# Side-chain chemistry between a minibinder and Gar1

How does a small protein hold on to a surface where greasy and charged groups sit side by side? This site offers valines and isoleucines on β-strands, bordered by loops bearing lysine, arginine and aspartate, and burying one kind risks stripping water from the other. It belongs to Gar1, a component of the H/ACA RNA-protein complex, here from Thermoprotei.

The target sequence: MKKLGEIIVKTKDNMLIVKSYVKDPRRLVGAIVYDSSLRRIGRIVDVIGRVDQPHVVVKPENKEILDFVDLGIAYYYIKQKKRSFKRTKRKEKKKRGGKPGGRGRGRRTHRGV

The starting 92-residue minibinder: GPSAEDYTLISAYLDKKNKLVRFIAERKGKKTYIEISVPIEEAKDFAPFYPGSKDYDFLAEIYGPRPEPSAEEMREALRELFRRYPHVEERQ

Predicted starting complex, target first:
């Protein structure tokens, strides 16, 4: 587990805000978060704030955790699933996904009809 | 009531369900916070959203891409938030 940051706020919609020690926490979305007692409290669902002081939004596993969460340093764990190589860009179609907005030969132009 | 000069605007998040942007300000020198809730359509000039986040992408679709505000713009935004929404309560 690695240090995530400091838990600072419980929001009105029952999320936790963590002031991030991680410079660019966007890669941490989906990571499991633990409190200072190393209890699992939830998952990072978004990044907010300024680039020079980012914060992360943690969705607690349930509302009862908000009553027991220890303030202070939070930790994170990323479950490293061996990415399936199928998840490669091939599915991300690139790109050319299509030809050109249909201009290929298009055109009334010379299509013979 | 509370003075904007005692706080620093540090972040905001989008509450799509209630159609609000909720701003978070930290009291200088303390670990106390105010959350100010603003209708999305009124939050255009205040939002310190992280570029590439889903909240930023949602608002950028509505208002167009916006540069990150400077520290001075953040202070001005906070003064305006306190002026328009003076009945805030501290949290924590």
């Amino acid at each position: 587990m690695k240090k995530l940051g400091e838990i600072i706020v419980k929001t009105k919609d029952n999320m936790l805000i963590v002031k991030s020690y991680v410079k660019d926490p966007r890669r941490l979305v989906g990571a499991i978060v633990y409190d200072s007692s190393l209890r699992r409290i939830g998952r990072i669902v978004d990044v907010i704030g300024r680039v020079d002081q980012p914060h992360v939004v943690v969705k607690p596993e349930n509302k009862e955790i908000l009553d027991f969460v220890d303030l202070g340093i939070a930790y994170y764990y990323i479950k490293q699933k061996k990415r399936s190589f199928k998840r490669t860009k091939r599915k991300e179609k690139k790109k050319r996904g299509g030809k050109p907005g249909g201009r290929g030969r298009g055109r009334r132009t010379h299509r013979g009809v | 009531g509370p003075s904007a000069e005692d706080y620093t605007l540090i972040s905001a998040y989008l509450d799509k369900k209630n159609k609000l942007v909720r701003f978070i300000a930290e009291r200088k020198g303390k670990k106390t916070y105010i959350e100010i809730s603003v209708p999305i359509e009124e939050a255009k000039d205040f939002a310190p959203f992280y570029p590439g986040s889903k909240d930023y992408d949602f608002l950028a679709e509505i208002y167009g891409p916006r540069p990150e505000p400077s520290a001075e713009e953040m202070r001005e935004a906070l003064r305006e938030l306190f002026r328009r929404y003076p009945h805030v309560e501290e949290r924590q």

All the structures and binding effects that follow were computed, and none was measured. Each mutant was compared with the parent, meaning the best design up to that point.

## 1. P51G

Grafting P51G onto the starting design loosened its predicted grip. The binder's loop residue Pro51 had rested against target Val51, and with glycine no reliable binding arrangement emerged. Proline supplies both a nonpolar ring and a restrained backbone, and either may have been missed.

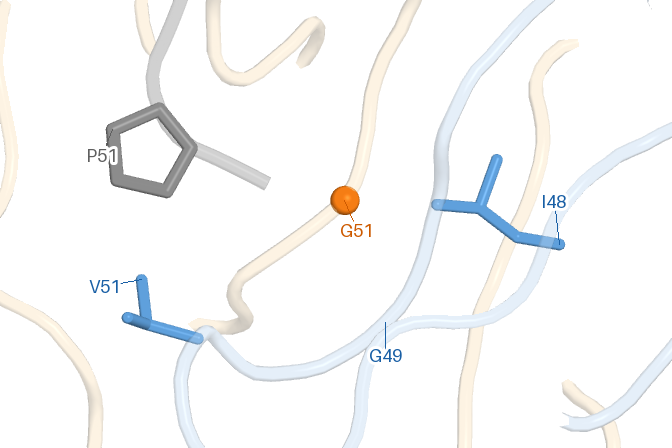
P51G laid onto the parent's pose, with the old residue gray, the new one orange and target Ile48, Gly49 and Val51 blue. Dashes in these pictures mark polar contacts in a single prediction; the description keeps to bonds found in a majority of the models.

## 2. A71E

Following A71E, the modelled complex showed improved binding, and this mutant became the parent. Ala71, in the binder's third helix, had only grazed target Arg50. Glutamate might complement that arginine, but it also lay near the like charge of target Asp52, so the contacts left the gain unexplained.

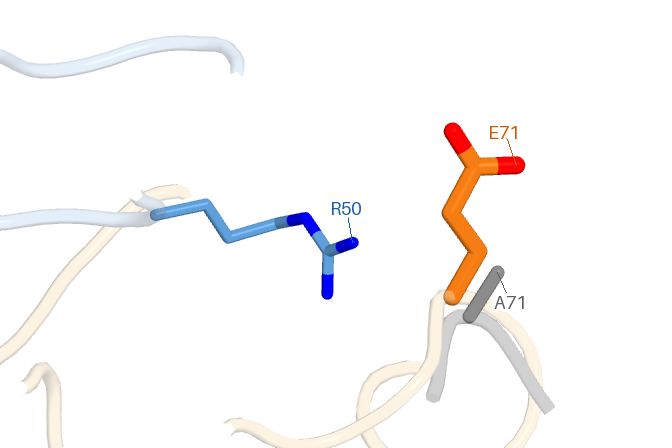
A71E beside target Arg50.

## 3. R91L

R91L was expected to leave the complex about as strong as before, and the parent stayed. The binder's loop residue Arg91 had hydrogen-bonded to the backbone of target Lys10. Leucine instead met target Val9, while binder Glu89 gained a salt bridge to target Lys12, perhaps an even trade.

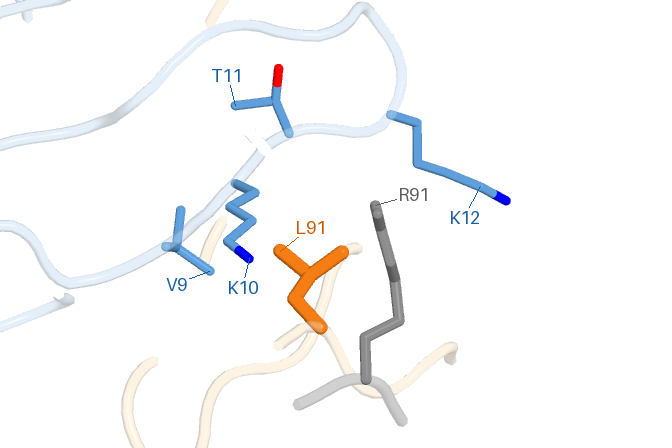
R91L with target Val9, Lys10, Thr11 and Lys12.

## 4. E35I

Putting E35I into the parent weakened its predicted hold. On the binder's third strand, Glu35 had touched target Thr11 and Lys12 and hydrogen-bonded to the Lys12 backbone. An isoleucine side chain cannot make that bond, which may be why the mutant's placement was uncertain.

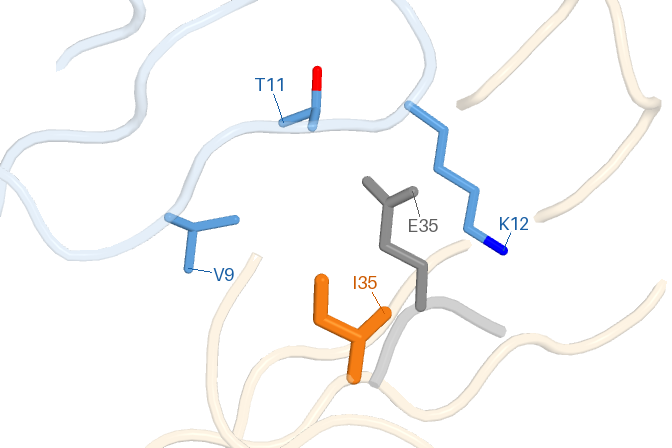
E35I near target Val9, Thr11 and Lys12.

## 5. S11R and R22L

With S11R and R22L together, computed binding was severely impaired, and no dependable pose remained. The binder's first-strand Ser11 had contacted target Ile48 and the Gly49 backbone, while its second-strand Arg22 lay against target Lys12. An arginine at binder position 11 may have been too bulky, but the pairing prevented blaming either substitution alone.

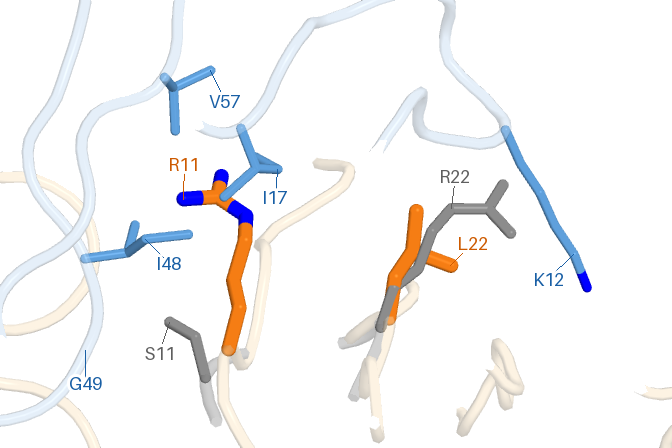
S11R and R22L laid onto the parent's pose, with target Lys12, Ile48 and Gly49.

## 6. K54E

K54E was predicted to weaken the complex. Lys54, in the binder's second helix, had bonded through its backbone to target Asp46, whereas the mutant could not be placed with confidence. Glutamate has the same backbone, so repulsion between the acidic side chains was a plausible cause.

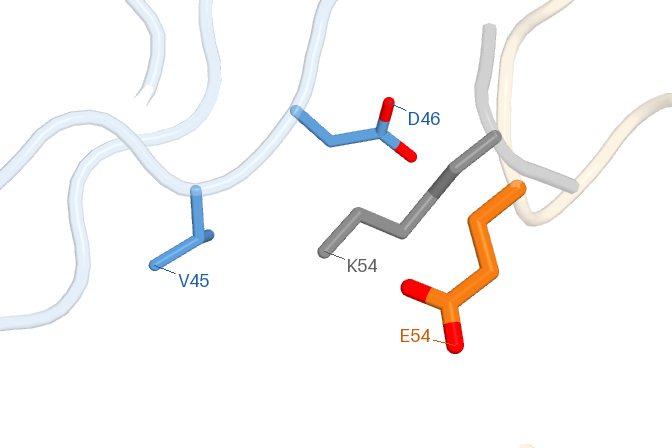
K54E beside target Val45 and Asp46.

## 7. S11G

Introducing S11G tightened the modelled grip, and the substitution was kept. Glycine gave up serine's hydrogen bond to target Gly49 and only brushed target Ile48. Elsewhere, binder Tyr13 and Ser53 gained hydrogen bonds to target Thr11 and Asp46, respectively. Removing a side chain may have let its neighbours settle better.

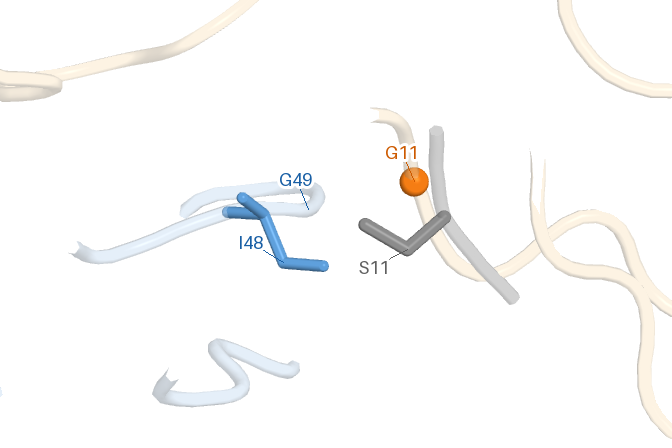
S11G with target Ile48 and Gly49.

## 8. R91L

Following R91L on this parent, the complex showed greatly improved predicted binding, and leucine was carried forward. Binder Arg91 had been leaning on target Lys12, whereas leucine spread across target Val9, Thr11 and Lys12. Why the difference from mutant 3? In the parent carrying S11G, arginine lacked its hydrogen bond to target Lys10, so replacing it probably cost less.

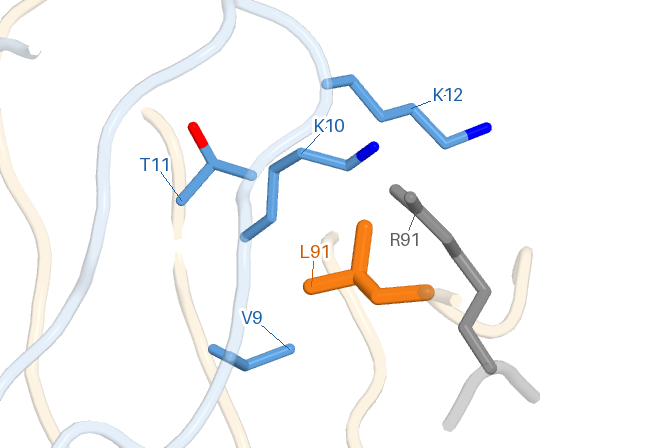
R91L alongside target Val9, Lys10, Thr11 and Lys12.

## 9. K54R

K54R was expected to leave binding essentially unchanged, and lysine stayed. Arginine preserved the binder's backbone bond to target Asp46 but lost lysine's bond to the backbone of target Val45. Taken with K54E, this suggested that charge mattered more here than exact shape.

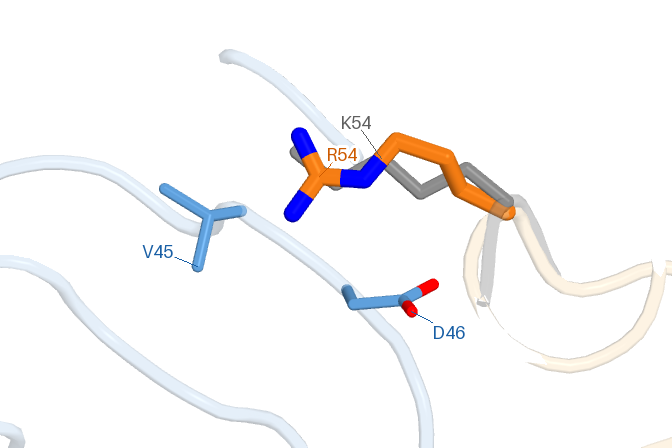
K54R beside target Val45 and Asp46.

## 10. Y13F

Grafting Y13F onto the parent loosened its computed grip. Tyr13, on the binder's first strand, had hydrogen-bonded to target Thr11 and Asp13 while lying against target Met15 and Val57. Phenylalanine kept much of the ring contact but neither bond, pointing to the hydroxyl as the valuable part.

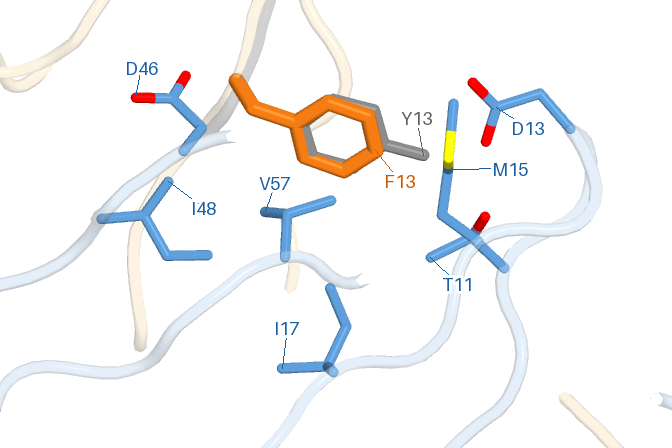
Y13F among target Thr11, Asp13, Met15, Ile48 and Val57.

## 11. I24T

After I24T, predicted binding fell sharply. Ile24, on the binder's second strand, had scarcely reached target Thr11, and threonine actually gained contact with target Ile17. However, binder Tyr13 lost its bond to target Asp13 and its contact with target Val57. Isoleucine may therefore have served to brace neighbouring side chains.

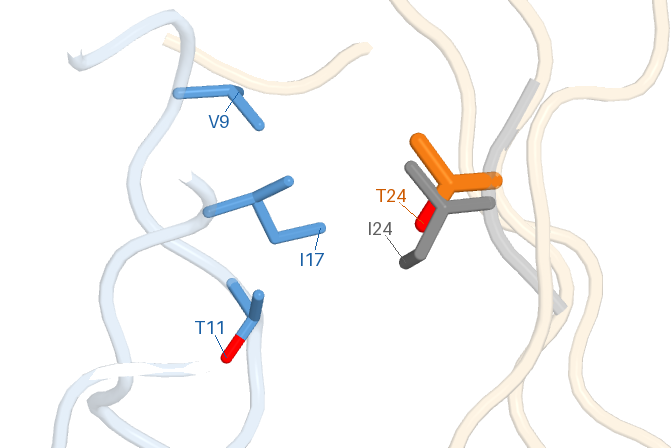
I24T with target Val9, Thr11 and Ile17.

## 12. G52Q

G52Q was predicted to strengthen the complex, and it entered the parent. The binder's loop residue Gly52 had just skimmed target Arg26, while glutamine reached across target Arg26, Val47 and Val51. That coverage apparently outweighed binder Tyr50's lost contacts with target Asp24, Arg26 and Val47.

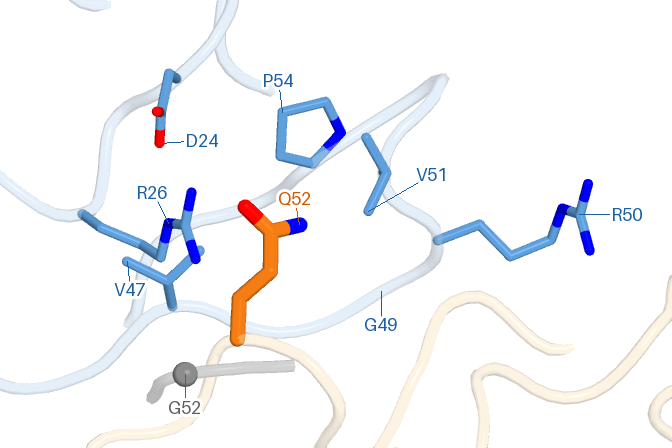
G52Q among target Asp24, Arg26, Val47 and Val51.

## 13. R22Y and D55L

Adding R22Y and D55L improved the modelled hold, and both were retained. Binder Tyr22 stayed against target Asp13, though without arginine's salt bridge. In the binder's second helix, Leu55 made no lasting target contact but removed a negative charge near target Asp46. Relief of repulsion may have helped, although neither substitution was tested alone.

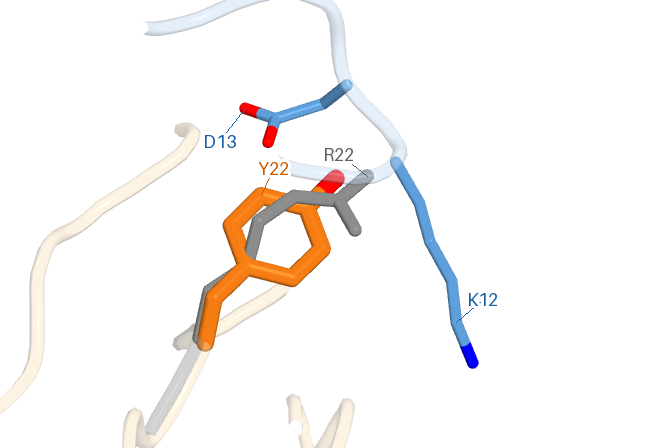
R22Y beside target Lys12 and Asp13.

## 14. S53A

Following S53A, computed binding was about the same, so serine remained. The binder's loop residue Ser53 had touched target Ile48 and shared a main-chain hydrogen bond with target Val47. Alanine made only glancing contacts, and these did not explain why the change cost so little.

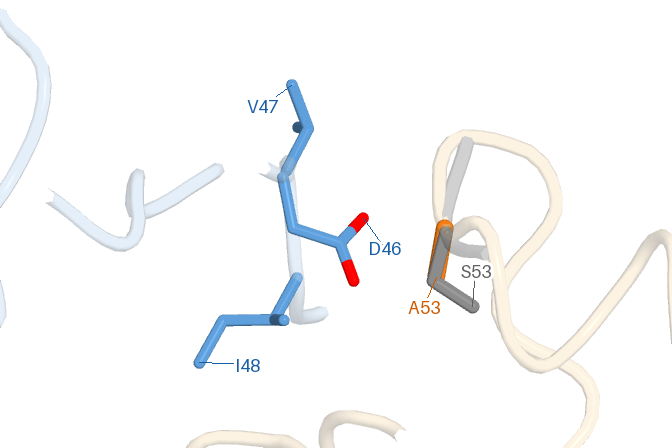
S53A with target Asp46, Val47 and Ile48.

## 15. L91W

L91W was expected to weaken the complex. Binder Leu91 had covered target Val9 and Lys12, and tryptophan extended to target Lys10 and Thr11 as well. Yet binder Tyr13 lost its hold on target Asp13, suggesting that the larger ring was accommodated at another residue's expense.

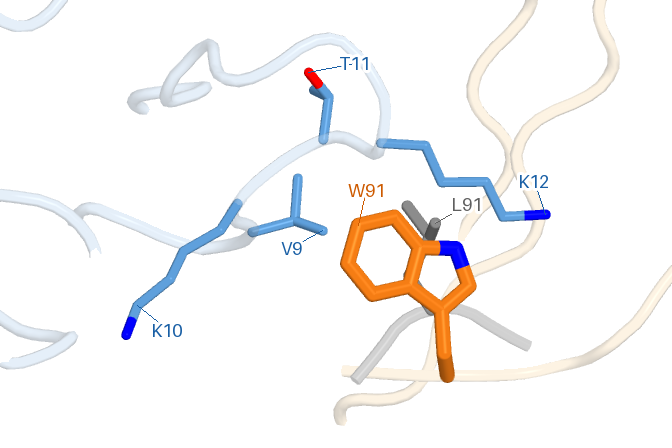
L91W against target Val9, Lys10, Thr11 and Lys12.

## 16. P51I

Placing P51I in the parent greatly loosened its predicted grip. The contact between binder Pro51 and target Val51 gave way to an uncertain pose. Since both flexible glycine and greasy isoleucine fared poorly, the loop probably depended on proline's particular geometry.

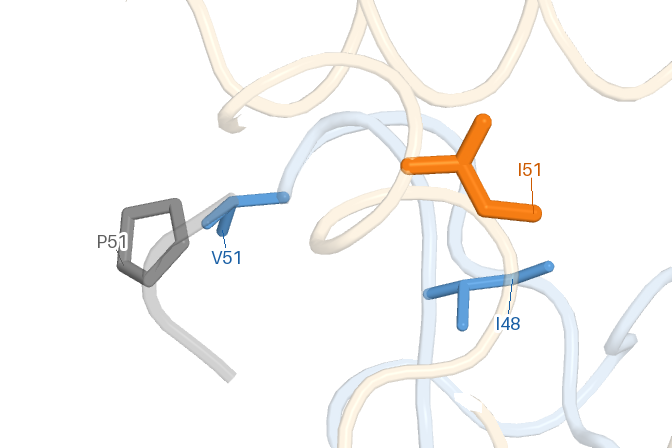
P51I laid onto the parent's pose, near target Ile48 and Val51.

## 17. Y33F

With Y33F, the modelled complex showed little change in binding, and tyrosine stayed. Either ring, projecting from the binder's third strand, lay against target Ile8 and Val9. In contrast to binder Tyr13, the hydroxyl seemed dispensable on this nonpolar patch.

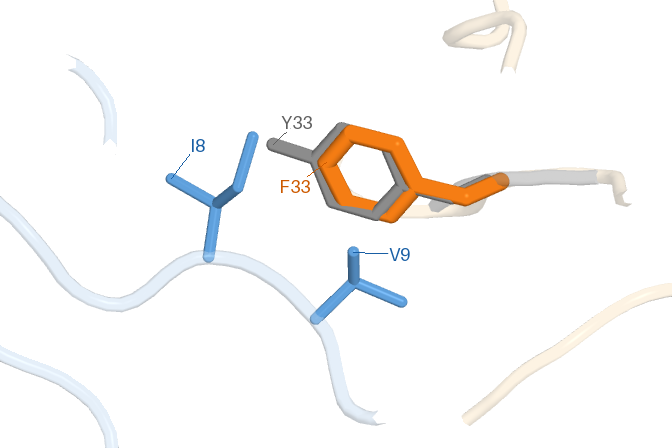
Y33F beside target Ile8 and Val9.

## 18. L91N

L91N was predicted to weaken binding and was not kept. Where binder Leu91 had met target Val9 and Lys12, asparagine found no persistent partner. Its polar amide was presumably a poor match for valine and the hydrocarbon stem of lysine.

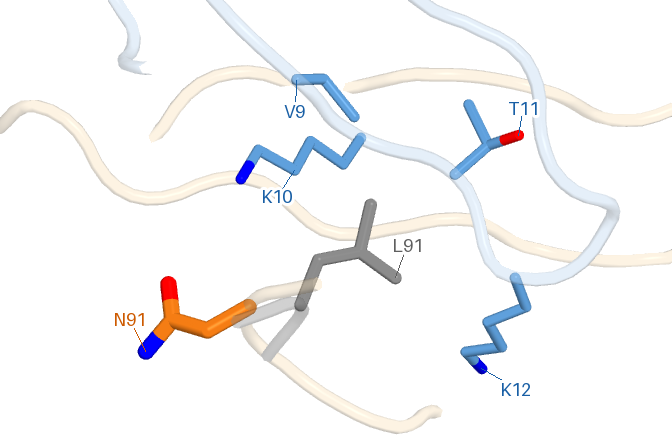
L91N with target Val9, Lys10, Thr11 and Lys12.

## What this target wants from a binder

The best design was mutant 13, which carried S11G, R22Y, G52Q, D55L, A71E and R91L. Its predicted binding was far better than that of the start, and its interface was modelled with confidence.

Its sequence: GPSAEDYTLIGAYLDKKNKLVYFIAERKGKKTYIEISVPIEEAKDFAPFYPQSKLYDFLAEIYGPRPEPSEEEMREALRELFRRYPHVEELQ

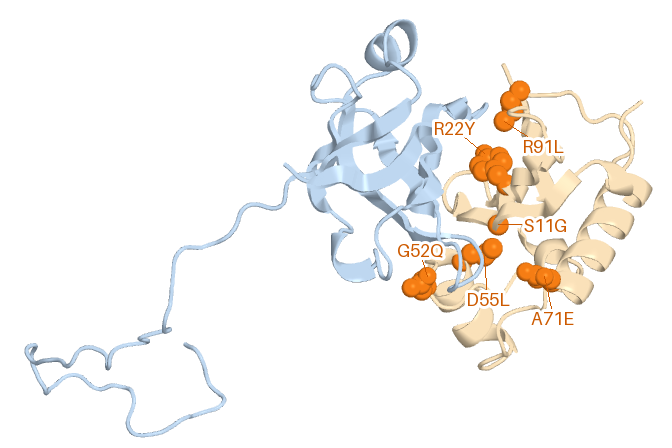
The whole final complex, with the target pale blue, the binder pale orange and side chains that differ from the start as orange spheres.

Along the target stretch from Ile8 to Asp13, the predictions favored hydrogen-bonding side chains at binder Tyr13 and Glu35, a medium-sized hydrophobe at 91 and a supporting isoleucine at 24. Either aromatic ring served at 33. Along target Val45 to Val51, they favored glycine at binder position 11, proline at 51, glutamine at 52, a positive charge at 54 and glutamate at 71. Binder Tyr22 and Leu55 were supported only as a pair.

The predictions argued against adding an acid near target Asp46, replacing binder Pro51, or stripping the polar groups from binder positions 13 and 35. They also disfavored threonine at 24, the combination of S11R and R22L, and a very bulky or small polar side chain at 91.